Mutating an antibody Fv against an Actinomycetota nucleotidyltransferase

Target, a nucleotidyltransferase from Actinomycetota: MNAPRPALVEQGFDGAPRVVNRQLVAVVREEWRVVDRWWTEEPVDRRYFDVVLESGQNVCVYRDQEASSWFTQNA

Starting Fv, with VH and VL each numbered sequentially: VH: QVQLVQSGAEVKKPGASVKVSCKAFGYTFTDYGMHWVRQAPGQGLEWVGWINPKSGETNYAQKFQGRVTMTRDTSISTAYMELSRLRSDDTAVYYCARSNITYNPFDIWGQGTMVTVSS VL: DIQMTQSPSSVSASVGDRVTIACRASESVYIFLNWYQQRPGKAPQLLIYAANKLQSGVPSRFSGSGSGTDFTLTINSLQPEDFATYYCQQVFKQPVTFGGGTKLEIK

In silico complex, binder last:
């Protein structure tokens, strides 16, 4: 699994990514939310998007809901 | 076959509330966002807000914050918009419209519900 | 809020004419701009999304262009059924905002 990398994302009114690292999102193929470790001191709450960028690149983009920060992973 | 069917016209007095329904047919209700847009007589289009039918998450235009509530019932594929403390300048046709998450086209609109607020 | 300015507010044209309607955003909306047609007494109908993508079922005489702040809707070979009001809409940032509309009248 590729390590997540911080990403610059402009999101829309629905929380979906519009622009990822200066590339337009051409397609949002799938979205899902991961909630885990809520019983610990380091909970996970992430909203994931499987996207195709305008370059044709497939990337997975997620937002850490608690930190309000975005990351990419290779698809 | 894909369509949105709204509840009938309403006549209300200032200070009252109105709740408009929007029933979806021919598609998976939870796969598309639902918007509410209004149009006063002879005027343009004004966005009221949006609801995610899957999660129930909402986002409202600032001028409606505190007066509008958007809900849905996924078991009957129906979205609702309730506007409280009505005043005469709330008189408008209220539309529901669905959107796709990609580029957010509002590709299907309801027929509109006329809400008239008069003393 | 992103303000959307349409021009002209109305236009009178003949069947067969080419009509161009402009839409300007107060800040960049990239390509997140839609065009709608509204006939009297009816709900708006989507024509163009993502600035230049033609909605399924819309006649090819309609086209959109532009990005950033300046956008254009073009109707080639105007037909009698094109008599309507046209709206642009940005969907980049909340609140979603519409242009003021352009009323197309047939001479």
């Amino acid at each position: 699994m590729n390590a997540p990398r911080p990403a610059l994302v402009e999101q829309g009114f629905d929380g979906a990514p519009r622009v990822v690292n200066r590339q337009l999102v051409a397609v949002v193929r799938e979205e899902w939310r991961v909630v885990d470790r809520w019983w610990t001191e380091e909970p996970v709450d992430r909203r994931y998007f499987d996207v195709v960028l305008e370059s044709g690149q497939n990337v997975c983009v997620y937002r850490d809901q608690e930190a309000s920060s975005w990351f990419t992973q290779n698809a | 076959q894909v369509q949105l069917v709204q509840s009938g016209a309403e006549v209300k007095k200032p200070g009252a509330s109105v709740k408009v329904s929007c029933k979806a047919f021919g598609y998976t209700f939870t796969d598309y966002g639902m918007h509410w847009v209004r149009q006063a007589p002879g005027q343009g289009l004004e966005w009221v807000g949006w609801i995610n039918p899957k999660s129930g998450e909402t986002n409202y235009a600032q001028k409606f914050q505190g007066r509008v509530t958007m809900t849905r019932d996924t078991s009957i594929s129906t979205a609702y918009m309730e506007l409280s403390r009505l005043r005469s300048d709330d008189t408008a046709v209220y539309y529901c419209a669905r959107s796709n998450i990609t580029y957010n086209p509002f590709d299907i609109w309801g027929q509109g519900t006329m809400v008239t607020v008069s003393s | 809020d992103i303000q959307m300015t349409q021009s002209p507010s109305s236009v009178s044209a003949s069947v067969g004419d080419r009509v161009t309607i402009a839409c300007r955003a107060s800040e960049s909306v990239y390509i997140f701009l839609n065009w709608y047609q509204q006939r009297p007494g009816k709900a708006p109908q989507l024509l163009i999304y993502a600035a230049n993508k033609l909605q399924s079922g819309v006649p090819s005489r309609f086209s959109g262009s532009g990005s950033g702040t300046d956008f254009t809707l073009t109707i080639n070979s105007l037909q009698p059924e094109d008599f309507a009001t046209y709206y642009c809409q940005q969907v980049f940032k909340q609140p979603v905002t519409f242009g003021g509309g352009t009323k197309l009248e047939i001479k």

All structures and binding outcomes described here were computed, not measured.

1. The first candidate carried VH I101T, at a CDR-H3 isoleucine that lay against target Ala16 and Val28. Predicted binding showed essentially no change, and the starting Fv remained the template. The threonine only grazed target Asp14. Some CDR-H2 contacts disappeared, including the salt bridge from VH Glu57 to target Arg47, but a new hydrogen bond from the VL Phe92 backbone to target Arg18 may have compensated.

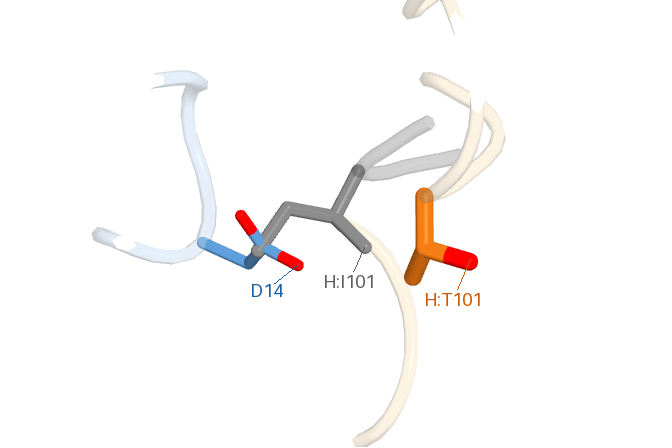
VH I101T near target Asp14, with the old binder laid onto the new pose; the old side chain is gray, the new one orange and the target blue. Dashes in these pictures mark polar contacts in a single prediction; the text counts only contacts that most of the models share.

2. VH Y103D replaced a CDR-H3 tyrosine that rested on target Ala26. When it was put into the template, predicted affinity held, and the mutation was not kept. The aspartate made no lasting target contact, which suggested that the tyrosine had contributed little on balance.

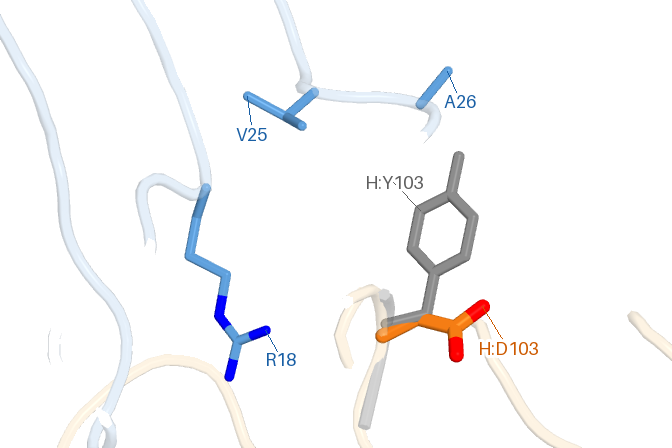
VH Y103D with target Arg18, Val25 and Ala26.

3. VH T102V + VL V91M altered both third loops. VH Thr102 had hydrogen-bonded to the backbone of target Val28, and the VL Val91 backbone to target Arg18. In summary, the pair was a neutral change in prediction, and the template stood. The new valine met target Val27, while the methionine kept the backbone bond and reached target Phe13. VH Ile101 moved from target Ala16 and Val28 to Val27, so the gains were apparently offset by losses.

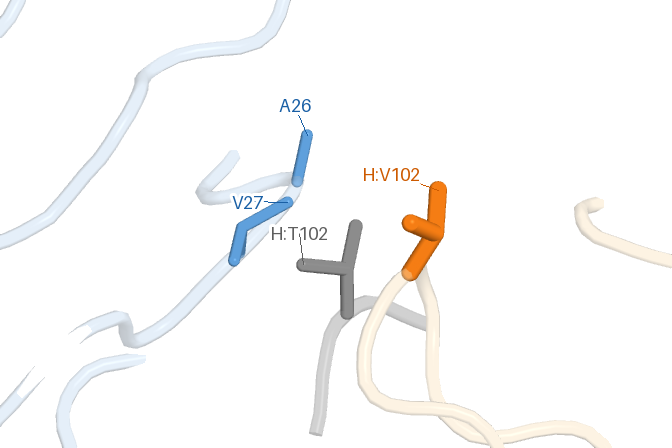
VH T102V with target Ala26 and Val27, the old binder laid onto the new pose.

4. VL Y30K + V91Y replaced the CDR-L1 tyrosine covering target Val19 and Leu24, and the valine whose backbone bound target Arg18. The predicted affinity roughly equaled that of the template, which was retained. The Fv adopted a different pose, in which VL Lys30 formed a salt bridge with target Glu54 and VL Tyr91 lay against target Ala26, hydrogen-bonding to its backbone. The result therefore said little about either residue in the original pose.

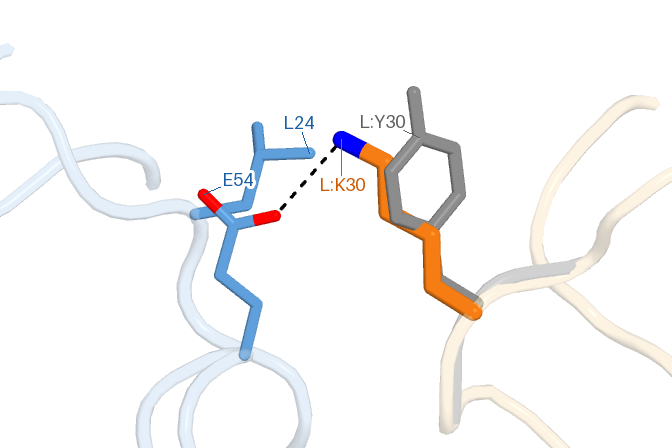
VL Y30K with target Leu24 and Glu54, the old binder laid onto the new pose.

5. VH Y103F + VL F32W exchanged aromatic residues, the first touching target Ala26 and the second, in CDR-L1, target Arg18 and Leu24. Predicted binding increased, and this candidate became the template. Both new rings kept the same partners. The larger indole may have covered the arginine and leucine more fully, and removing the hydroxyl may have eased burial beside the alanine, but neither mutation could be credited alone.

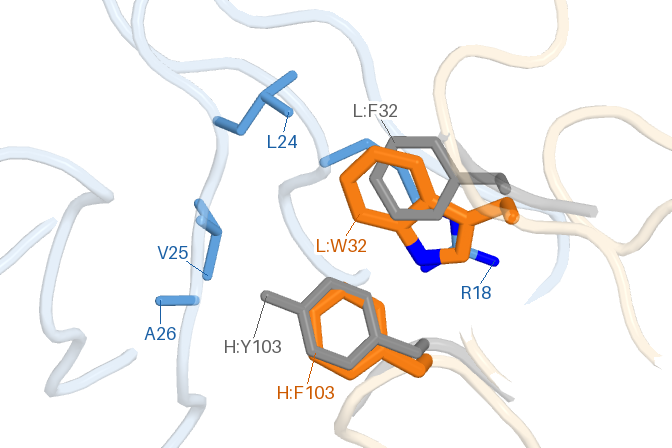
VL F32W and VH Y103F with target Arg18, Leu24, Val25 and Ala26.

6. VH F103Y + VL F92W restored the tyrosine beside target Ala26 and enlarged a CDR-L3 ring that contacted target Glu10 and Arg18. With these in place, predicted affinity fell, and the pair was set aside. VH Tyr103 hydrogen-bonded to the backbone of target Val25 and Ala26. VL Trp92 added a backbone bond to target Arg18 and reached target Val19, which VL Tyr30 no longer touched. The new bonds may not have repaid the cost of shedding water, or the indole may have crowded its neighbor.

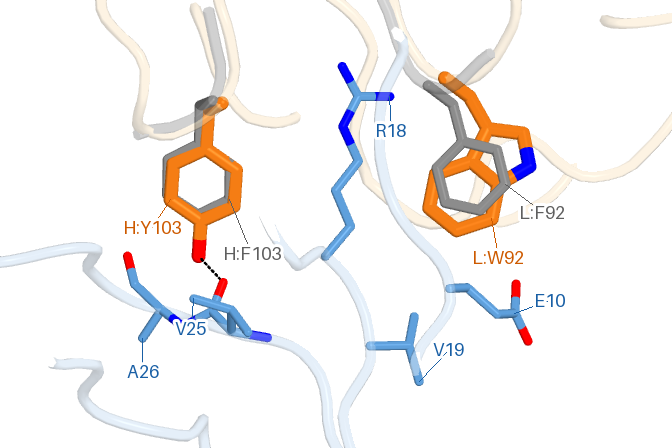
VL F92W and VH F103Y with target Glu10, Arg18, Val19, Val25 and Ala26.

7. VH N52D + N104P replaced two asparagines. VH Asn52, in CDR-H2, only brushed target Glu31 and Arg47, whereas VH Asn104, in CDR-H3, lay against target Phe13 and hydrogen-bonded to target Asp14 and Arg18. The prediction amounted to a large setback, and the template was unchanged. No reliable complex emerged. Proline lacks the asparagine's hydrogen-bonding amide and constrains the backbone, a plausible cause, although the aspartate could also have contributed.

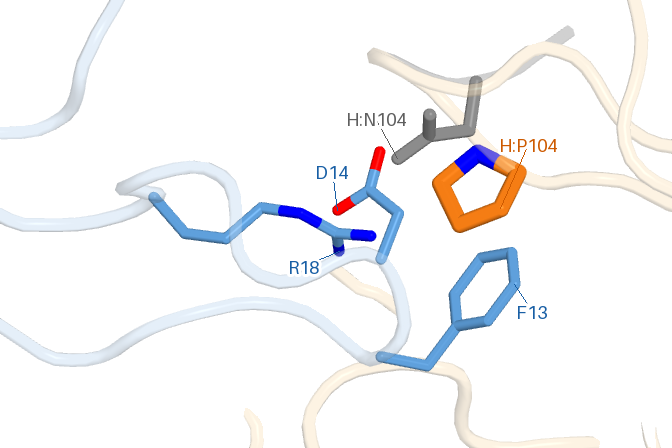
VH N104P with target Phe13, Asp14 and Arg18.

8. VL W32Y changed only the tryptophan lying over target Arg18 and Leu24. The computed affinity trailed that of the template, so tryptophan stayed. The tyrosine kept both partners and even added a hydrogen bond to the backbone of target Val25. A broad ring surface, which suits both arginine and leucine side chains, seemed to be worth more here than an extra polar contact.

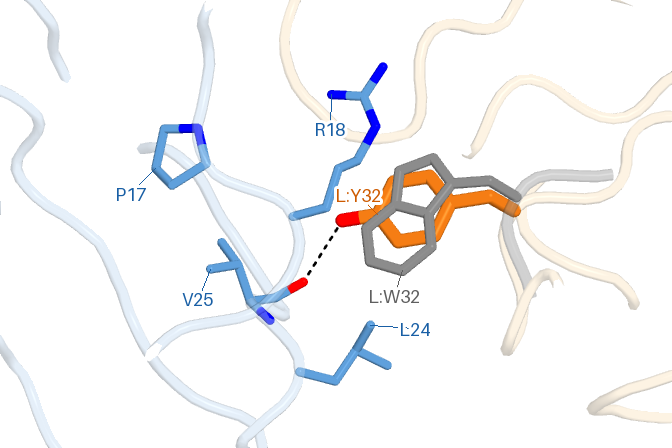
VL W32Y with target Pro17, Arg18, Leu24 and Val25.

9. VL V91I lengthened the CDR-L3 residue whose backbone bound target Arg18. The change in predicted binding was a decrease, and the mutation was dropped. The backbone bond survived, but VL Tyr30 lost a hydrogen bond to target Glu10. The larger β-branched side chain may have nudged neighboring residues. Size alone was a doubtful explanation, since methionine and tyrosine had been tolerated here alongside other mutations.

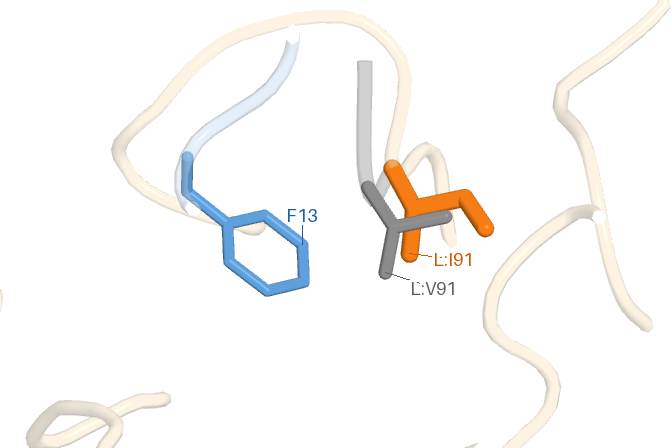
VL V91I with target Phe13.

10. VH N52Q + VL W32E lengthened the asparagine near target Glu31 and Arg47 and put an acid in place of the indole on target Arg18 and Leu24. When both were introduced, predicted affinity fell sharply, and neither was kept. The Fv could not be placed on the target with confidence. Although glutamate can pair with arginine, it offers leucine little nonpolar surface. Loss of the ring was thus the likelier cause, though it was not isolated.

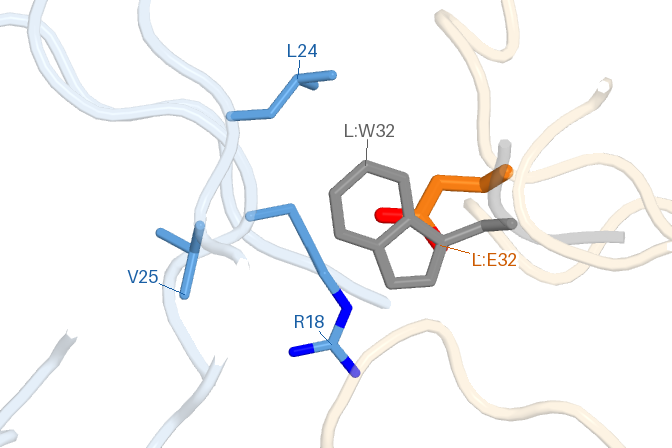
VL W32E with target Arg18, Leu24 and Val25.

11. VL W32F + F92Y returned phenylalanine to the site over target Arg18 and Leu24 and added a hydroxyl to the ring beside target Glu10 and Arg18. Overall, this was a predicted setback, and the template stood. VL Phe32 kept the same partners, while VL Tyr92 hydrogen-bonded to target Glu10 and, through its backbone, to target Arg18. However, VH Glu57 lost its salt bridge, and VH Asn59 and Thr102 lost their bonds to the target backbone. Local gains in VL seemingly came at the expense of VH.

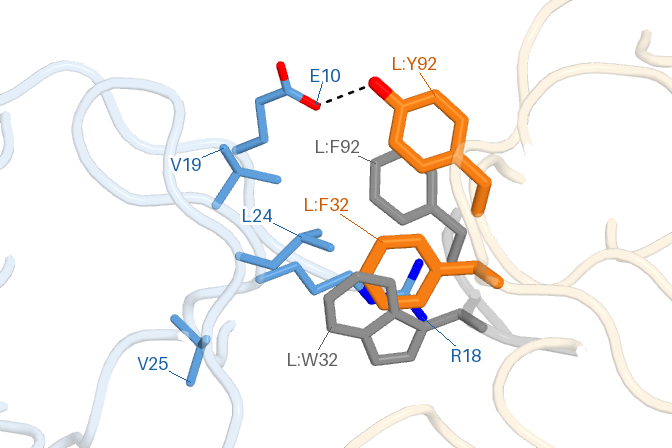
VL F92Y and W32F with target Glu10, Arg18, Val19, Leu24 and Val25.

12. VH W50K + N104D placed charges at two positions bordering target Phe13. VH Trp50, in CDR-H2, had also touched target Asp14, and VH Asn104 had bonded to target Asp14 and Arg18. The modelled affinity trailed far behind that of the template, and the candidate was discarded. There was no dependable pose to inspect. Charged groups probably made poor surroundings for the target's phenyl ring, despite the opposite charges available nearby.

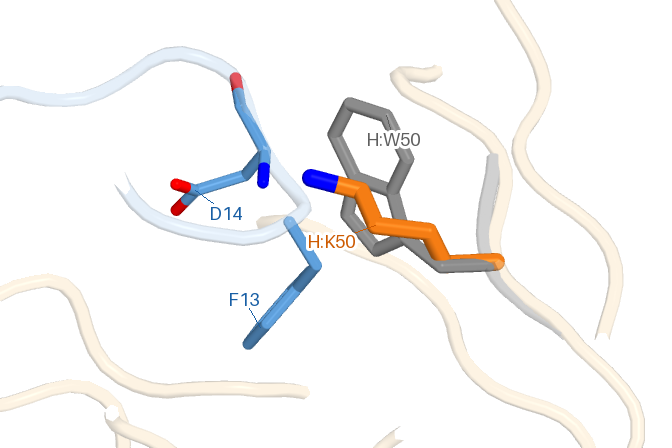
VH W50K with target Phe13 and Asp14, the candidate laid onto the template's pose.

13. VL K93G removed a CDR-L3 side chain that had no persistent contact with the target. Predicted binding rose, and the candidate became the template. The glycine only skimmed target Phe13, too little to explain the result. It may have allowed the loop a more favorable conformation, or removing a positive charge may have helped in a loop that faced target Arg18.

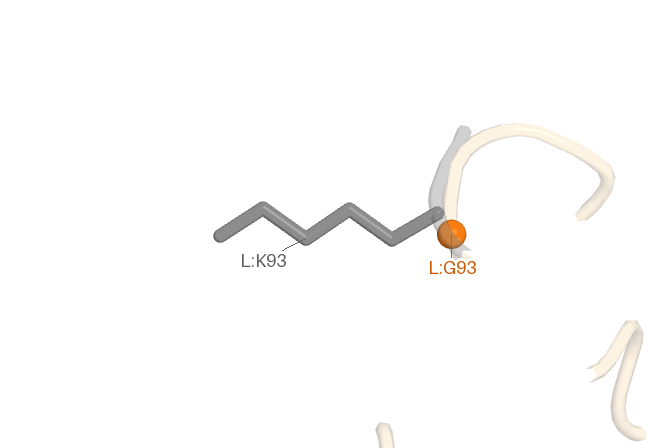
VL K93G, with no target residue close enough to be drawn.

14. The next candidate carried VH T102F + VL W32I. In the current template, VH Thr102 touched target Val27 and hydrogen-bonded to the target Val28 backbone, its own backbone bonding to target Arg18. VL Trp32 covered target Arg18 and Leu24. With the pair installed, predicted affinity dropped steeply, and the template was retained. The phenylalanine lay on target Ala26 without the threonine's bonds, and the isoleucine kept the indole's partners. CDR-L3 gained contacts, but VH Ile101 lost its hold on target Ala16, Arg18 and Val28. A displaced CDR-H3, a smaller surface at VL 32, or both could have been responsible.

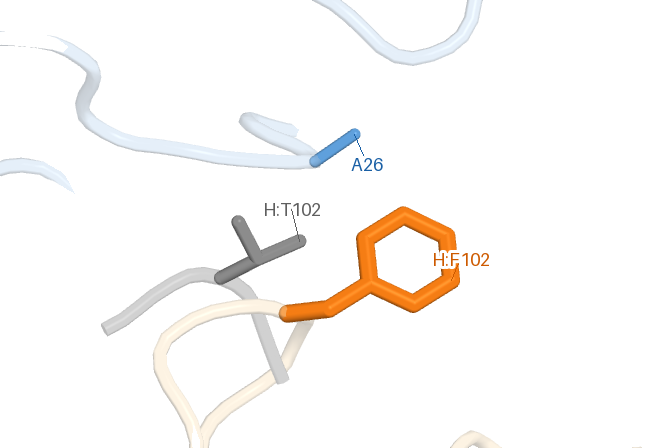
VH T102F with target Ala26, the old binder laid onto the new pose.

15. VL V91T substituted a polar side chain of similar shape for a valine that, in this template, only grazed target Phe13. The predicted result was an improvement, and the mutation joined the template. The backbones of VL Thr91 and Phe92 now hydrogen-bonded to target Arg18, as did VH Asn104, while the backbones of VH Ile101 and Thr102 released it. VL Phe92 also gave up a backbone bond to target Phe13 and met target Glu10. Since the threonine bound through its backbone, its benefit was probably indirect, through the seating of the loop.

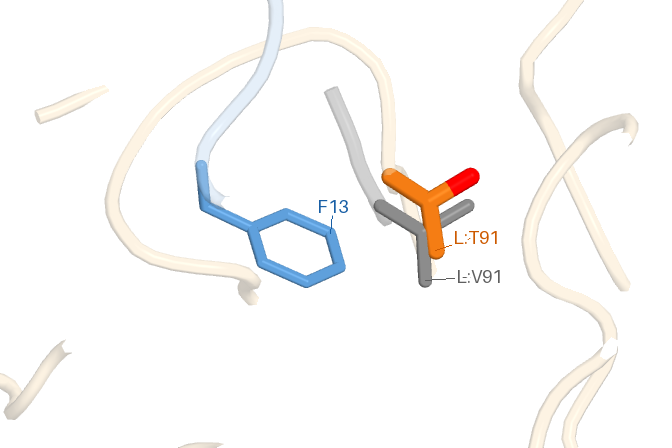
VL V91T with target Phe13.

16. VH N59Y + VL Y30F altered two hydrogen-bonding residues. VH Asn59, in CDR-H2, bound the backbone of target Phe13, and VL Tyr30 bound target Glu10 while covering target Val19 and Leu24. The predicted affinity fell far short of that of the template, which stayed. VH Tyr59 lay against target Phe13 and VL Phe30 kept the nonpolar contacts, but both hydrogen bonds vanished and VL Ile31 left target Leu24. New contacts from VH Trp47 to target Phe13, and from VL Gln94 to target Gln11 and Gly12, apparently could not compensate. The share of each mutation remained unknown.

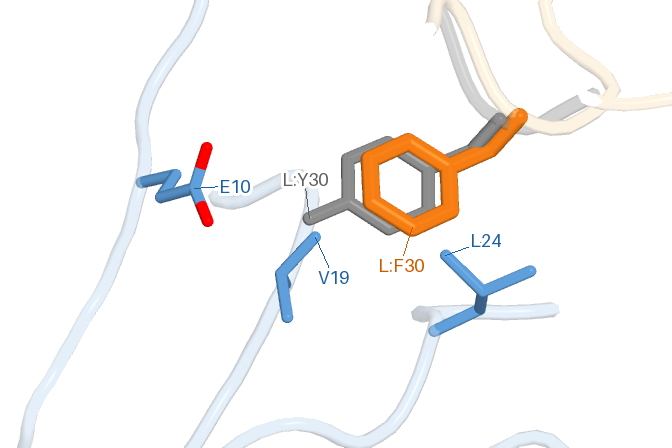
VL Y30F with target Glu10, Val19 and Leu24.

The best design carried VH Y103F + VL F32W + VL V91T + VL K93G and was predicted to bind far better than the starting Fv.

Final sequence: VH: QVQLVQSGAEVKKPGASVKVSCKAFGYTFTDYGMHWVRQAPGQGLEWVGWINPKSGETNYAQKFQGRVTMTRDTSISTAYMELSRLRSDDTAVYYCARSNITFNPFDIWGQGTMVTVSS VL: DIQMTQSPSSVSASVGDRVTIACRASESVYIWLNWYQQRPGKAPQLLIYAANKLQSGVPSRFSGSGSGTDFTLTINSLQPEDFATYYCQQTFGQPVTFGGGTKLEIK

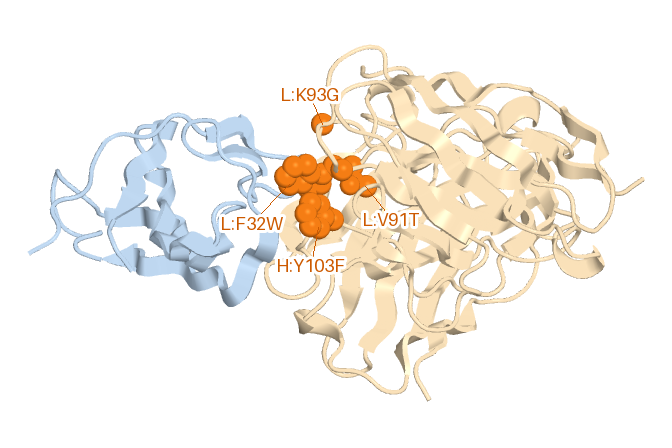
The whole final complex, with the target pale blue, the binder pale orange and the side chains that differ from the start shown as orange spheres.

The predictions favored a binder organized around target Phe13 and Arg18. In the final model, VH His35, Trp50 and Asn104 and VL Gln94 and Val96 surrounded the phenylalanine. The arginine lay against VL Trp32 and Phe92 and hydrogen-bonded to VH Asn104 and the CDR-L3 backbone. VL Tyr30, Ile31 and Trp32 covered target Leu24, VH Ile101 and Phe103 met target Val28 and Ala26 respectively, and VH Glu57 paired with target Arg47.

The clearest predicted preferences, each isolated by a single mutation, were tryptophan over tyrosine at VL 32, threonine over valine and valine over isoleucine at VL 91, and glycine over lysine at VL 93. Paired mutations suggested, less firmly, keeping phenylalanine at VH 103 and VL 92 and the hydrogen-bonding side chains of VH Asn59, VH Asn104 and VL Tyr30. VH 101 and 103 each tolerated a smaller polar residue. The changes to avoid, seen only in pairs with large predicted losses, were charges beside target Phe13, proline at VH 104, a bulky ring at VH 102 and a nonaromatic residue at VL 32.